# Mutations in a helical minibinder against an Archangium DUF6310 protein

The starting design was a 67-residue minibinder whose two helices lay across a DUF6310 domain-containing protein from Archangium.

Target sequence: MELEAQPRAAKAPAPGPSLPNQLASTLLEEDDPRCKPVPVPHLGGNDPHNLCADLMPNNSFPGWDVLVNGKNFDALQLATRTLWDVKTDDFETQPPRSQDFFVKVKLPELKREKALATACGYDFVIGVRSRAHKQALSRADPNLKVVIMDWC

Starting binder: NELAALKALYEKVQAQYRLRIRKREEYIASGKPGEEVKAALKNKIEETKGEMEAAKELYEEELAKYQ

Backbone model:
Amino acid sequence: MELEAQPRAAKAPAPGPSLPNQLASTLLEEDDPRCKPVPVPHLGGNDPHNLCADLMPNNSFPGWDVLVNGKNFDALQLATRTLWDVKTDDFETQPPRSQDFFVKVKLPELKREKALATACGYDFVIGVRSRAHKQALSRADPNLKVVIMDWC
Amino acid sequence: NELAALKALYEKVQAQYRLRIRKREEYIASGKPGEEVKAALKNKIEETKGEMEAAKELYEEELAKYQ
């Protein structure tokens, strides 16, 4: 629970000392310059992708990608500390081999994005446009948070 | 049906790869990006290249079934 407001660079303090007192390690991680979000222009791509990211409710950087921890993310919601990858592929109308591309080929990068985001204390969410796409990604990795983007 | 969809997918990813190269070149030429941003843009282009190669392979495997 982080609402109580103090967590750290770990220094894997040995699991020996009871304590906890690990306020200092969390503050150091929060100050890591790699975790500072940097807005960067969208690199182009298809219009539904950029539109869905830019219309996202509570997007703190509409019109921009956001660089965190060496990776460009499609959106950032500062209030909930959530980084997003937006998928606007027309998944449910694709034949099975094309569906394999959108899940199996993309999955390793999605896992890497999650790891980079969580190392900086952000949640990571994948936005999709269909229930079929959400179900396919969730089946491939149940630890990914996938939501259907109803604003687009 | 499957062949046409895989061809369209490959062409879409190839076009995306070319566009991202162009947009990166424009942004670097503007003088605005620092080294961390340049590295992230390079990584994004390499990811897109890998996706294009995977899409091409899927298309070619499917195409071989019709020959």
């Amino acid at each position: 629970m982080e609402l109580e407001a103090q967590p750290r660079a770990a220094k894997a303090p040995a699991p020996g000392p009871s304590l906890p007192n690990q306020l200092a390690s969390t503050l150091l991680e929060e100050d890591d310059p790699r975790c500072k979000p940097v807005p960067v222009p969208h690199l182009g791509g298809n219009d539904p992708h950029n539109l869905c990211a830019d219309l996202m409710p509570n997007n703190s950087f509409p019109g921009w990608d956001v660089l965190v921890n060496g990776k460009n993310f499609d959106a950032l919601q500062l209030a909930t500390r959530t980084l997003w990858d937006v998928k606007t592929d027309d998944f449910e109308t694709q034949p099975p081999r094309s569906q394999d591309f959108f899940v199996k080929v993309k999955l390793p990068e999605l896992k890497r994005e999650k790891a980079l985001a969580t190392a900086c204390g952000y949640d990571f969410v994948i936005g999709v446009r269909s229930r079929a796409h959400k179900q396919a990604l969730s089946r491939a990795d149940p630890n990914l948070k996938v939501v259907i983007m109803d604003w687009c | 049906n499957e062949l046409a969809a895989l061809k369209a997918l490959y062409e879409k990813v190839q076009a995306q790869y070319r566009l991202r190269i162009r947009k990166r070149e424009e942004y670097i030429a503007s003088g605005k990006p620092g080294e961390e941003v340049k590295a992230a843009l390079k990584n994004k282009i390499e990811e897109t290249k890998g996706e294009m190669e995977a899409a091409k392979e899927l298309y070619e495997e499917e195409l071989a079934k019709y020959q």

At one end, binder Leu9, Val13, Ala55 and Leu58 gathered around target Phe101. At the other, binder Arg20, Lys23 and Leu41 met Leu43 in a target loop. All structures here were predicted, and the binding outcomes were calculated from them rather than measured.

Each mutant was compared with its parent, the best design up to that point. Below, mutated residues belong to the binder and their contact partners to the target; other binder residues are marked as such.

Mutant 1 carried L9W/E36I/A54V. Leu9 had rested against Phe101 and Phe102, Glu36 against Leu67, and Ala54 against Val105. The combination was predicted to weaken binding, and the parent stayed. Trp9 kept Phe102 but lost Phe101, Ile36 only grazed Leu67, and Val54 retained Val105. Binder Glu2 and Leu6 also left Arg97, suggesting that added bulk unseated this end.

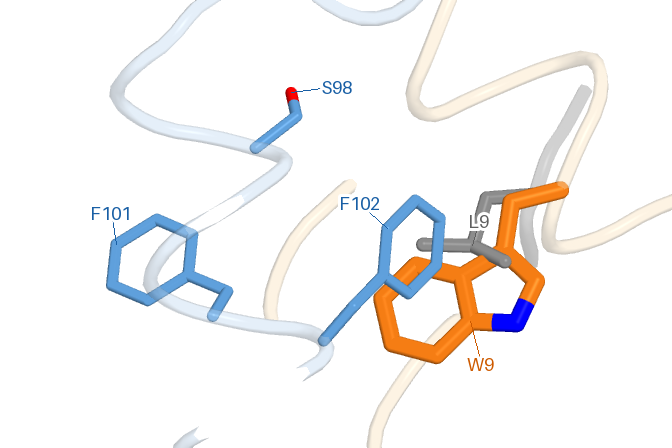
L9W beside target Ser98, Phe101 and Phe102, with the old side chain gray, the new one orange and target residues blue. Dashes in these pictures mark polar contacts in a single prediction; the text follows the consensus of the predictions, so the two can differ.

Mutant 2, L19F/A40P/L58N, replaced residues touching Gly44, Leu67 and Phe101, respectively. Predicted binding weakened greatly, and the mutant was dropped. It could not be placed reliably on the target, so no contacts were available to explain the result.

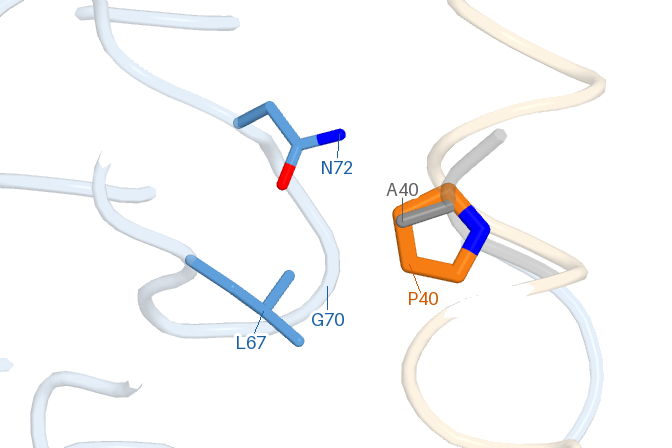
A40P with target Leu67, Gly70 and Asn72.

Mutant 3 introduced L19R/K44H/E47D. Leu19 had touched Gly44, and Lys44 had lain against Leu43, near the positive Lys71. Glu47 had formed a salt bridge with Lys71 while pressing against the negative Glu109. These mutations were predicted to strengthen binding greatly, and the mutant became the parent. Arg19 hydrogen-bonded to the Gly45 backbone, His44 bonded to the Gly70 backbone beside Lys71 and Asn72, and Asp47 had no consistent partner. The binder shifted, bringing its Leu6 and Tyr10 onto Phe101. New backbone bonds and relief of charge repulsion may both have helped.

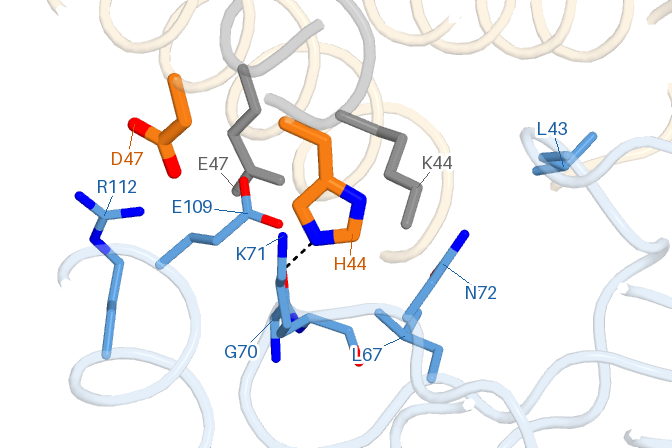
K44H and E47D with target Leu43, Gly70, Lys71, Asn72 and Glu109.

Mutant 4 combined L9P/Y17F/A55Q. Leu9 had contacted Ser98, Phe101 and Phe102, Tyr17 had brushed Val105 and Lys106, and Ala55 had sat against Val105. Weaker binding was predicted, so the parent remained. Pro9 kept the same partners and Phe17 reached Glu109, but Gln55 scarcely met Val105 and binder Tyr10 lost Phe101. Proline may have distorted the first helix, and glutamine may have fitted poorly against nonpolar Val105.

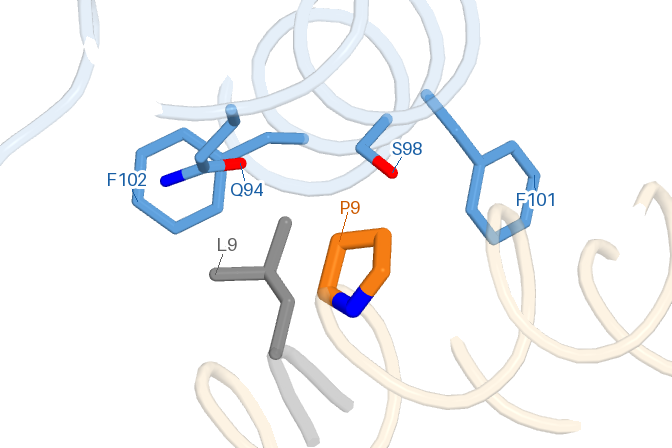
L9P with target Ser98, Phe101 and Phe102.

Mutant 5 was R19K/A40P/E62N. Arg19 had bonded to the Gly45 backbone, Ala40 had touched Leu67 and Gly70, and Glu62 had sat near the negative Asp100. Predicted binding was essentially unchanged, and the parent was kept. Lys19 preserved the backbone bond, apparently standing in for arginine, and Asn62 lightly touched Phe101. Pro40 retained both partners, so proline there was tolerable, at least in this background.

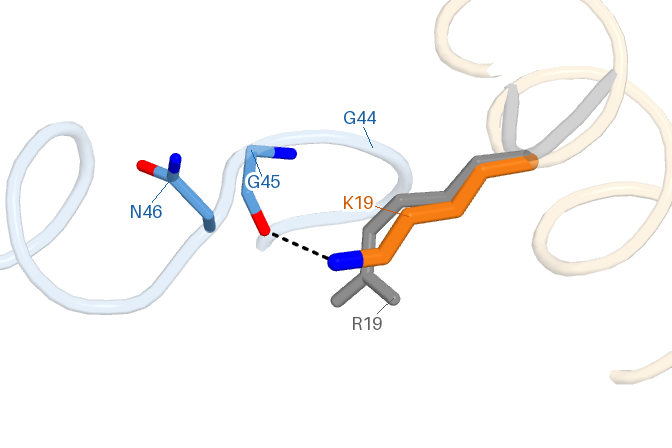
R19K with target Gly44, Gly45 and Asn46, the old binder overlaid on the new pose.

Mutant 6 contained A5V/R19I/E51F. Ala5 had touched Pro95, Arg19 had held Gly45, and Glu51 had lain against Glu109 while pairing with Arg112. This set was predicted to weaken binding and was discarded. Val5 kept Pro95 and Phe51 met Pro108 and Glu109, but Ile19 only skimmed Leu43 and Gly44. Isoleucine's side chain cannot donate a hydrogen bond, which plausibly loosened the hold on the loop.

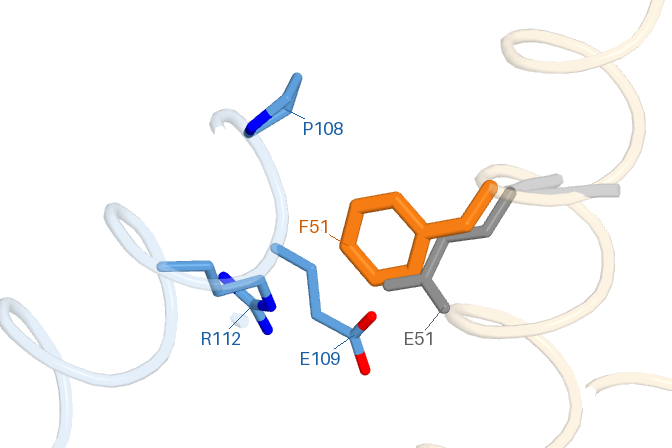
E51F with target Pro108, Glu109 and Arg112.

Mutant 7, L9S/A55W/E62W, altered the leucine against Ser98 and both phenylalanines, the alanine on Val105 and the glutamate near Asp100. The prediction was for much weaker binding, leaving the parent in place. Ser9 hydrogen-bonded to Gln94 and Ser98 but gave up the rings. Trp55 spread across Ser98, Phe101, Phe102 and Val105, and Trp62 reached Arg97. Binder Tyr10 lost Phe101 and binder Glu2 and Ala5 lost Pro95, suggesting that the tryptophans displaced the first helix.

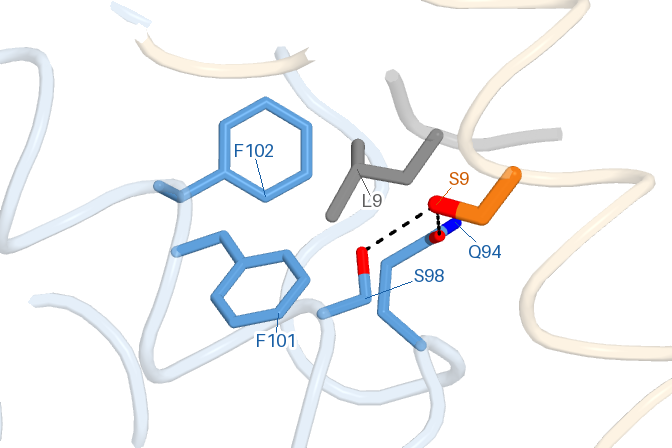
L9S with target Gln94, Ser98, Phe101 and Phe102.

Mutant 8 carried L9F/R19D/A55I, at positions facing the phenylalanine pair, Gly45 and Val105, respectively. It was predicted to weaken binding sharply and was not retained. Phe9 met Gln94, Ser98 and Phe102 but missed Phe101, as did binder Leu58, although Ile55 kept Val105. Asp19 made no backbone bond, as expected of a carboxylate lacking a donor. Both ends of the interface probably suffered.

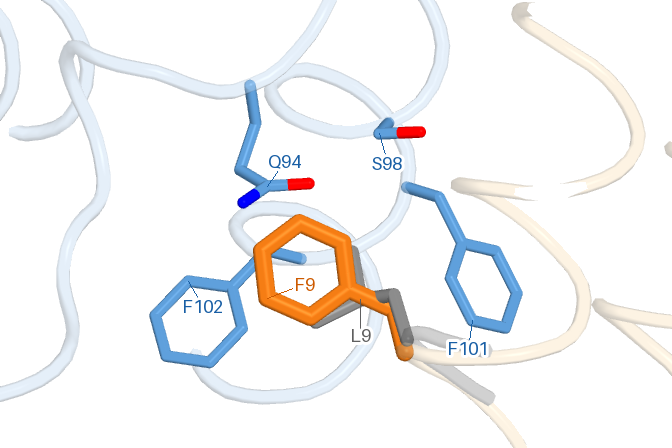
L9F with target Gln94, Ser98, Phe101 and Phe102.

Mutant 9 introduced E2L/K23F/L41F. Glu2 had touched Pro95, while Lys23 and Leu41 had flanked Leu43. Modelled binding was far weaker, and the parent stayed. All three contacts survived, with Phe23 adding Gly44 and Phe41 adding Val40. However, binder Arg19 and Arg24 lost their backbone bonds to Gly45 and Leu43. The rings may have crowded the loop away from its polar partners.

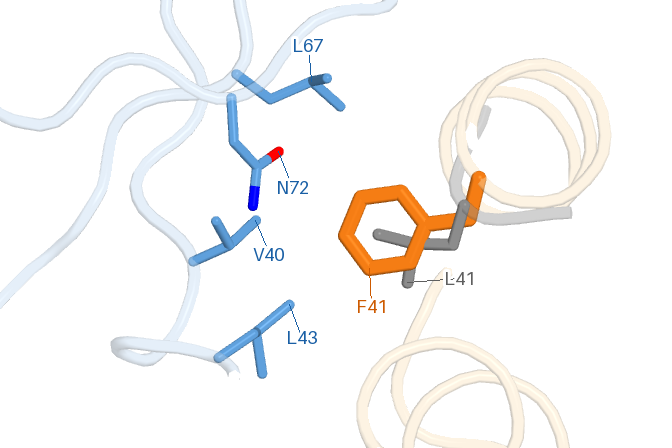
L41F with target Val40, Leu43, Leu67 and Asn72.

Mutant 10 was Y10N/R19A/A55L. Tyr10 had rested on Phe101, Arg19 had bonded to Gly45, and Ala55 had faced Val105. The mutations were predicted to weaken binding and were set aside. Asn10 made no lasting contact, and Ala19 merely brushed Leu43. Leu55 reached Phe101 as well as Val105, but binder Leu9 lost Phe101. Binder Lys23 took over the Gly45 bond, apparently without offsetting the losses.

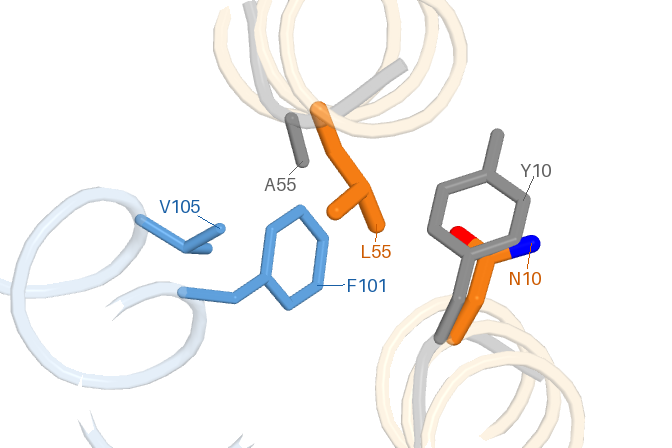
A55L and Y10N with target Phe101 and Val105.

Mutant 11 combined L6V/R19T/K65E. Leu6 had touched Phe101 and bonded to Ser98 through its backbone, Arg19 had engaged Gly45, and Lys65 had been near the positive Lys104. Predicted binding declined, so the parent was retained. Val6 kept its contacts and added Arg97, with which Glu65 formed a salt bridge. Thr19, probably too short to reach, made no Gly45 bond, and binder Leu9 slipped off Phe101.

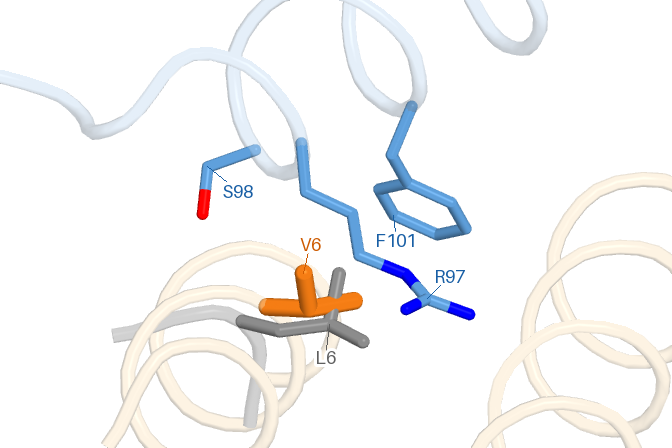
L6V with target Arg97, Ser98 and Phe101.

Mutant 12, L6F/E51D/E62I, changed the residues beside Ser98 and Phe101, between Glu109 and Arg112, and near Asp100, respectively. Little change in binding was predicted, and the parent stood. Phe6 kept Phe101 without the Ser98 bond, Asp51 preserved the Arg112 salt bridge, and Ile62 met Arg97 and Phe101. Modest gains and losses may have cancelled.

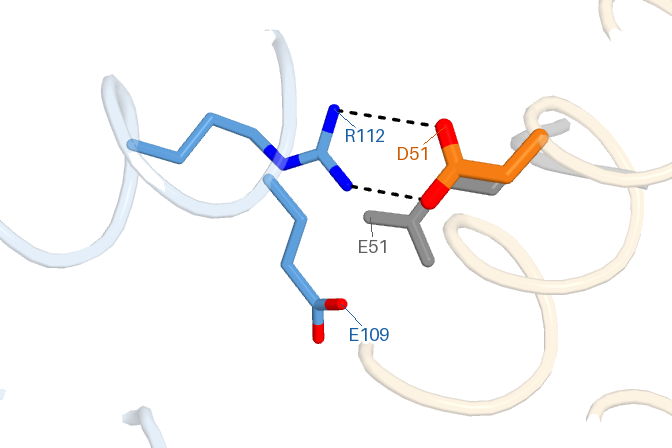
E51D with target Glu109 and Arg112.

Mutant 13 contained A5Y/V13F/E51K. Ala5 had touched Pro95, Val13 had touched Phe102, and Glu51 had paired with Arg112 beside Glu109. The set left predicted binding about level and was not adopted. Tyr5 stayed on Pro95, and Phe13 extended across Phe101, Phe102, Val105 and Lys106. Lys51 lay against Glu109 without a salt bridge. The tolerated charge reversal suggested that the Arg112 pairing was dispensable.

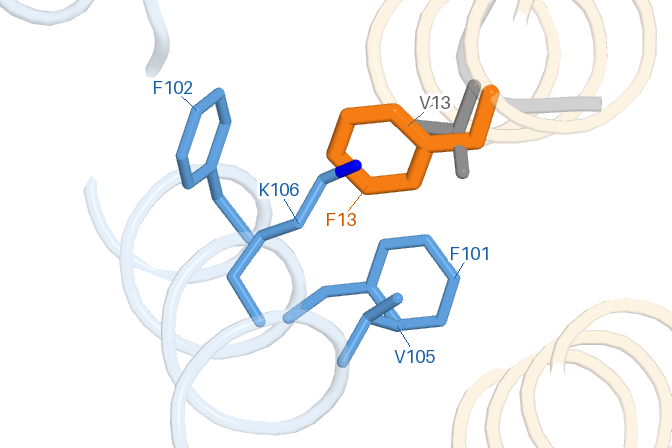
V13F with target Phe101, Phe102, Val105 and Lys106.

Mutant 14 carried L9E/V13R/R19L. Leu9 and Val13 had covered the phenylalanine patch, and Arg19 had bonded to Gly45. A large loss of binding was predicted, and the mutant was dropped. Glu9 hardly met the rings, and Leu19 only grazed Gly44. Arg13 kept Phe102 and paired with Asp89, but approached the positive Lys106. Placing charges on a nonpolar patch probably compounded the loss of the loop bond.

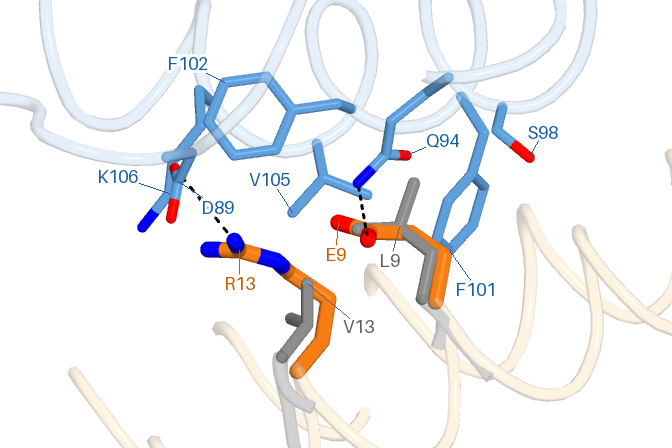
L9E and V13R with target Asp89, Phe101, Phe102 and Lys106.

Mutant 15 introduced A5S/R19K/E51L, where the old residues had met Pro95, Gly45, and Glu109 with Arg112, respectively. Binding was predicted to stay much the same, and the parent continued. Ser5 kept Pro95, while Leu51 touched Glu109 and gave up the salt bridge. Lys19 again bonded to the Gly45 backbone, supporting the inference that a long, positive hydrogen-bond donor suited this position.

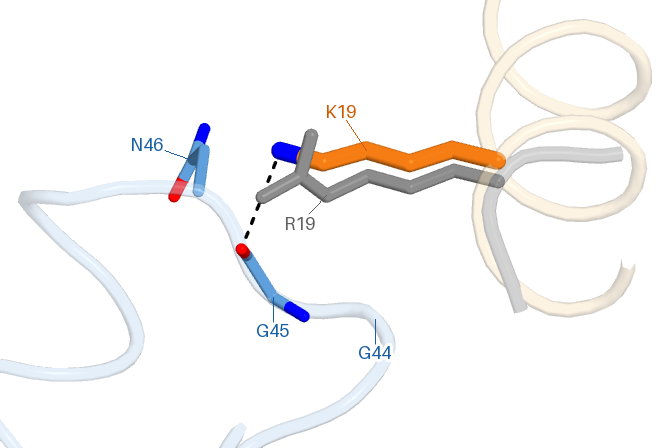
R19K with target Gly44, Gly45 and Asn46.

Mutant 16 was A5E/Y59F/E62M. Ala5 had lain on Pro95, Tyr59 on Phe101, and Glu62 near Asp100. These mutations had little effect on predicted binding and were not kept. Glu5 and Phe59 held the same partners, and Met62 reached Arg97 and Phe101. The hydroxyl of Tyr59 thus appeared unnecessary.

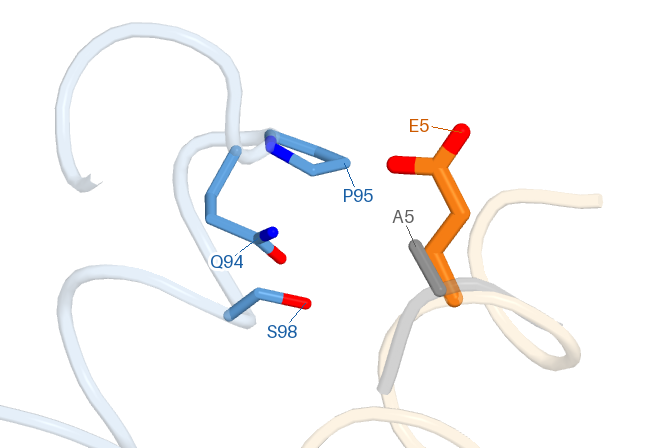
A5E with target Gln94, Pro95 and Ser98.

Mutant 17 combined A55M/Y59D/K65D. Ala55 had contacted Val105, Tyr59 had contacted Phe101, and Lys65 had neighbored Lys104. The mutant was predicted to bind far more weakly, so the parent remained. Met55 touched Phe101 and Val105, Asp59 stayed against Phe101, and Asp65 found no regular partner. Binder Glu62 gained a salt bridge to Lys104, but binder Tyr10 lost Phe101. Crowding by methionine and a carboxylate against the ring were both plausible causes.

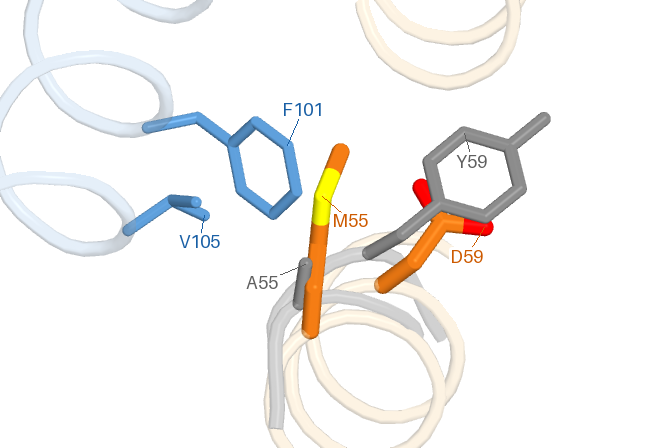
A55M and Y59D with target Phe101 and Val105.

Mutant 18 contained V13I/R24K/H44Q. Val13 had touched Phe102, Arg24 had lain on Leu43 and bonded to its backbone, and His44 had bonded to Gly70 beside Lys71 and Asn72. The combination was predicted to strengthen binding and became the new parent. Ile13 reached both phenylalanines, although binder Leu9 lost Phe101, and Lys24 kept Leu43 without the bond. Gln44 hydrogen-bonded to both the Gly70 backbone and Asn72, while binder Arg19 added a bond to the Gly44 backbone. Fuller nonpolar contact and better polar pairing may have shared the credit.

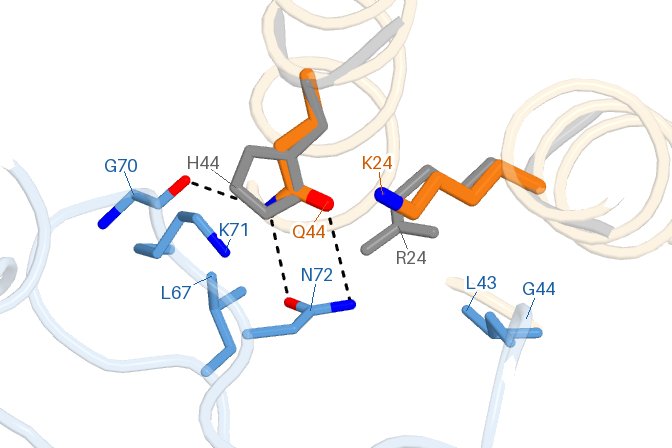
H44Q and R24K with target Leu43, Gly44, Gly70 and Asn72.

Mutant 19 carried R20K/K23R/K24R. Arg20 had touched Gly44 and paired with Glu109, near the positive Lys71 and Lys106, while Lys23 and Lys24 had rested on Leu43. No appreciable change in binding was predicted, and the parent stayed. Lys20 preserved the salt bridge, both arginines kept Leu43, and Arg24 regained its backbone bond. Lysine and arginine seemed largely interchangeable here.

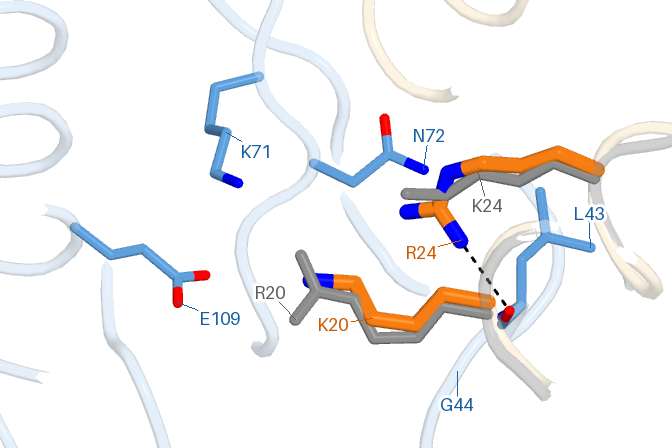
R20K and K24R with target Leu43, Gly44, Lys71 and Glu109.

The best design overall was mutant 18, which differed from the start by V13I/L19R/R24K/K44Q/E47D. It had a confidently modelled interface and was predicted to bind far more strongly than the starting design.

Final binder: NELAALKALYEKIQAQYRRRIRKKEEYIASGKPGEEVKAALKNQIEDTKGEMEAAKELYEEELAKYQ

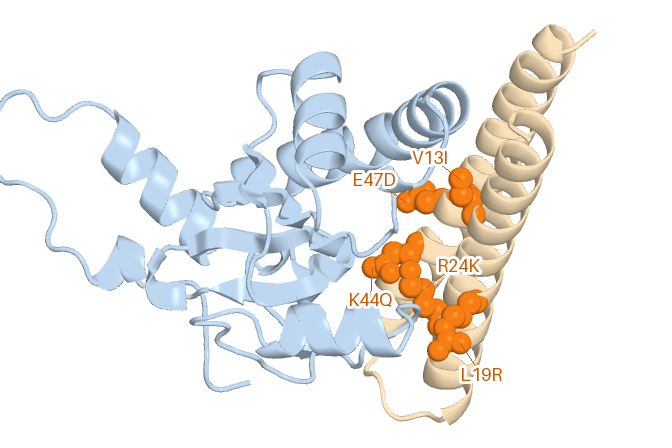
The final complex, with the target pale blue, the binder pale orange and side chains that differ from the start as orange spheres.

The predictions favored a snug nonpolar cover over target Phe101, Phe102 and Val105, supplied by binder Leu6, Leu9, Tyr10, Ile13, Ala55, Leu58 and an aromatic residue at 59. Every mutant that replaced Leu9 or enlarged Ala55 lost predicted binding, although no mutation was tested alone.

At the other end, the predictions favored arginine or lysine at binder position 19, donating to the backbone of the target's Gly44–Gly45 loop, and a neutral polar residue at binder position 44, such as glutamine, facing target Gly70 and Asn72. Binder Tyr27, Leu41 and long basic residues at 23 and 24 surrounded target Leu43. Binder Arg20 and Asp47 paired with target Glu109 and Arg112, respectively, while binder positions 5, 51 and 62 accepted varied side chains.

The predictions argued against short or nonpolar residues at binder position 19, extra bulk at 55, added aromatic rings at 23 and 41 together, and acidic side chains against the target's phenylalanines.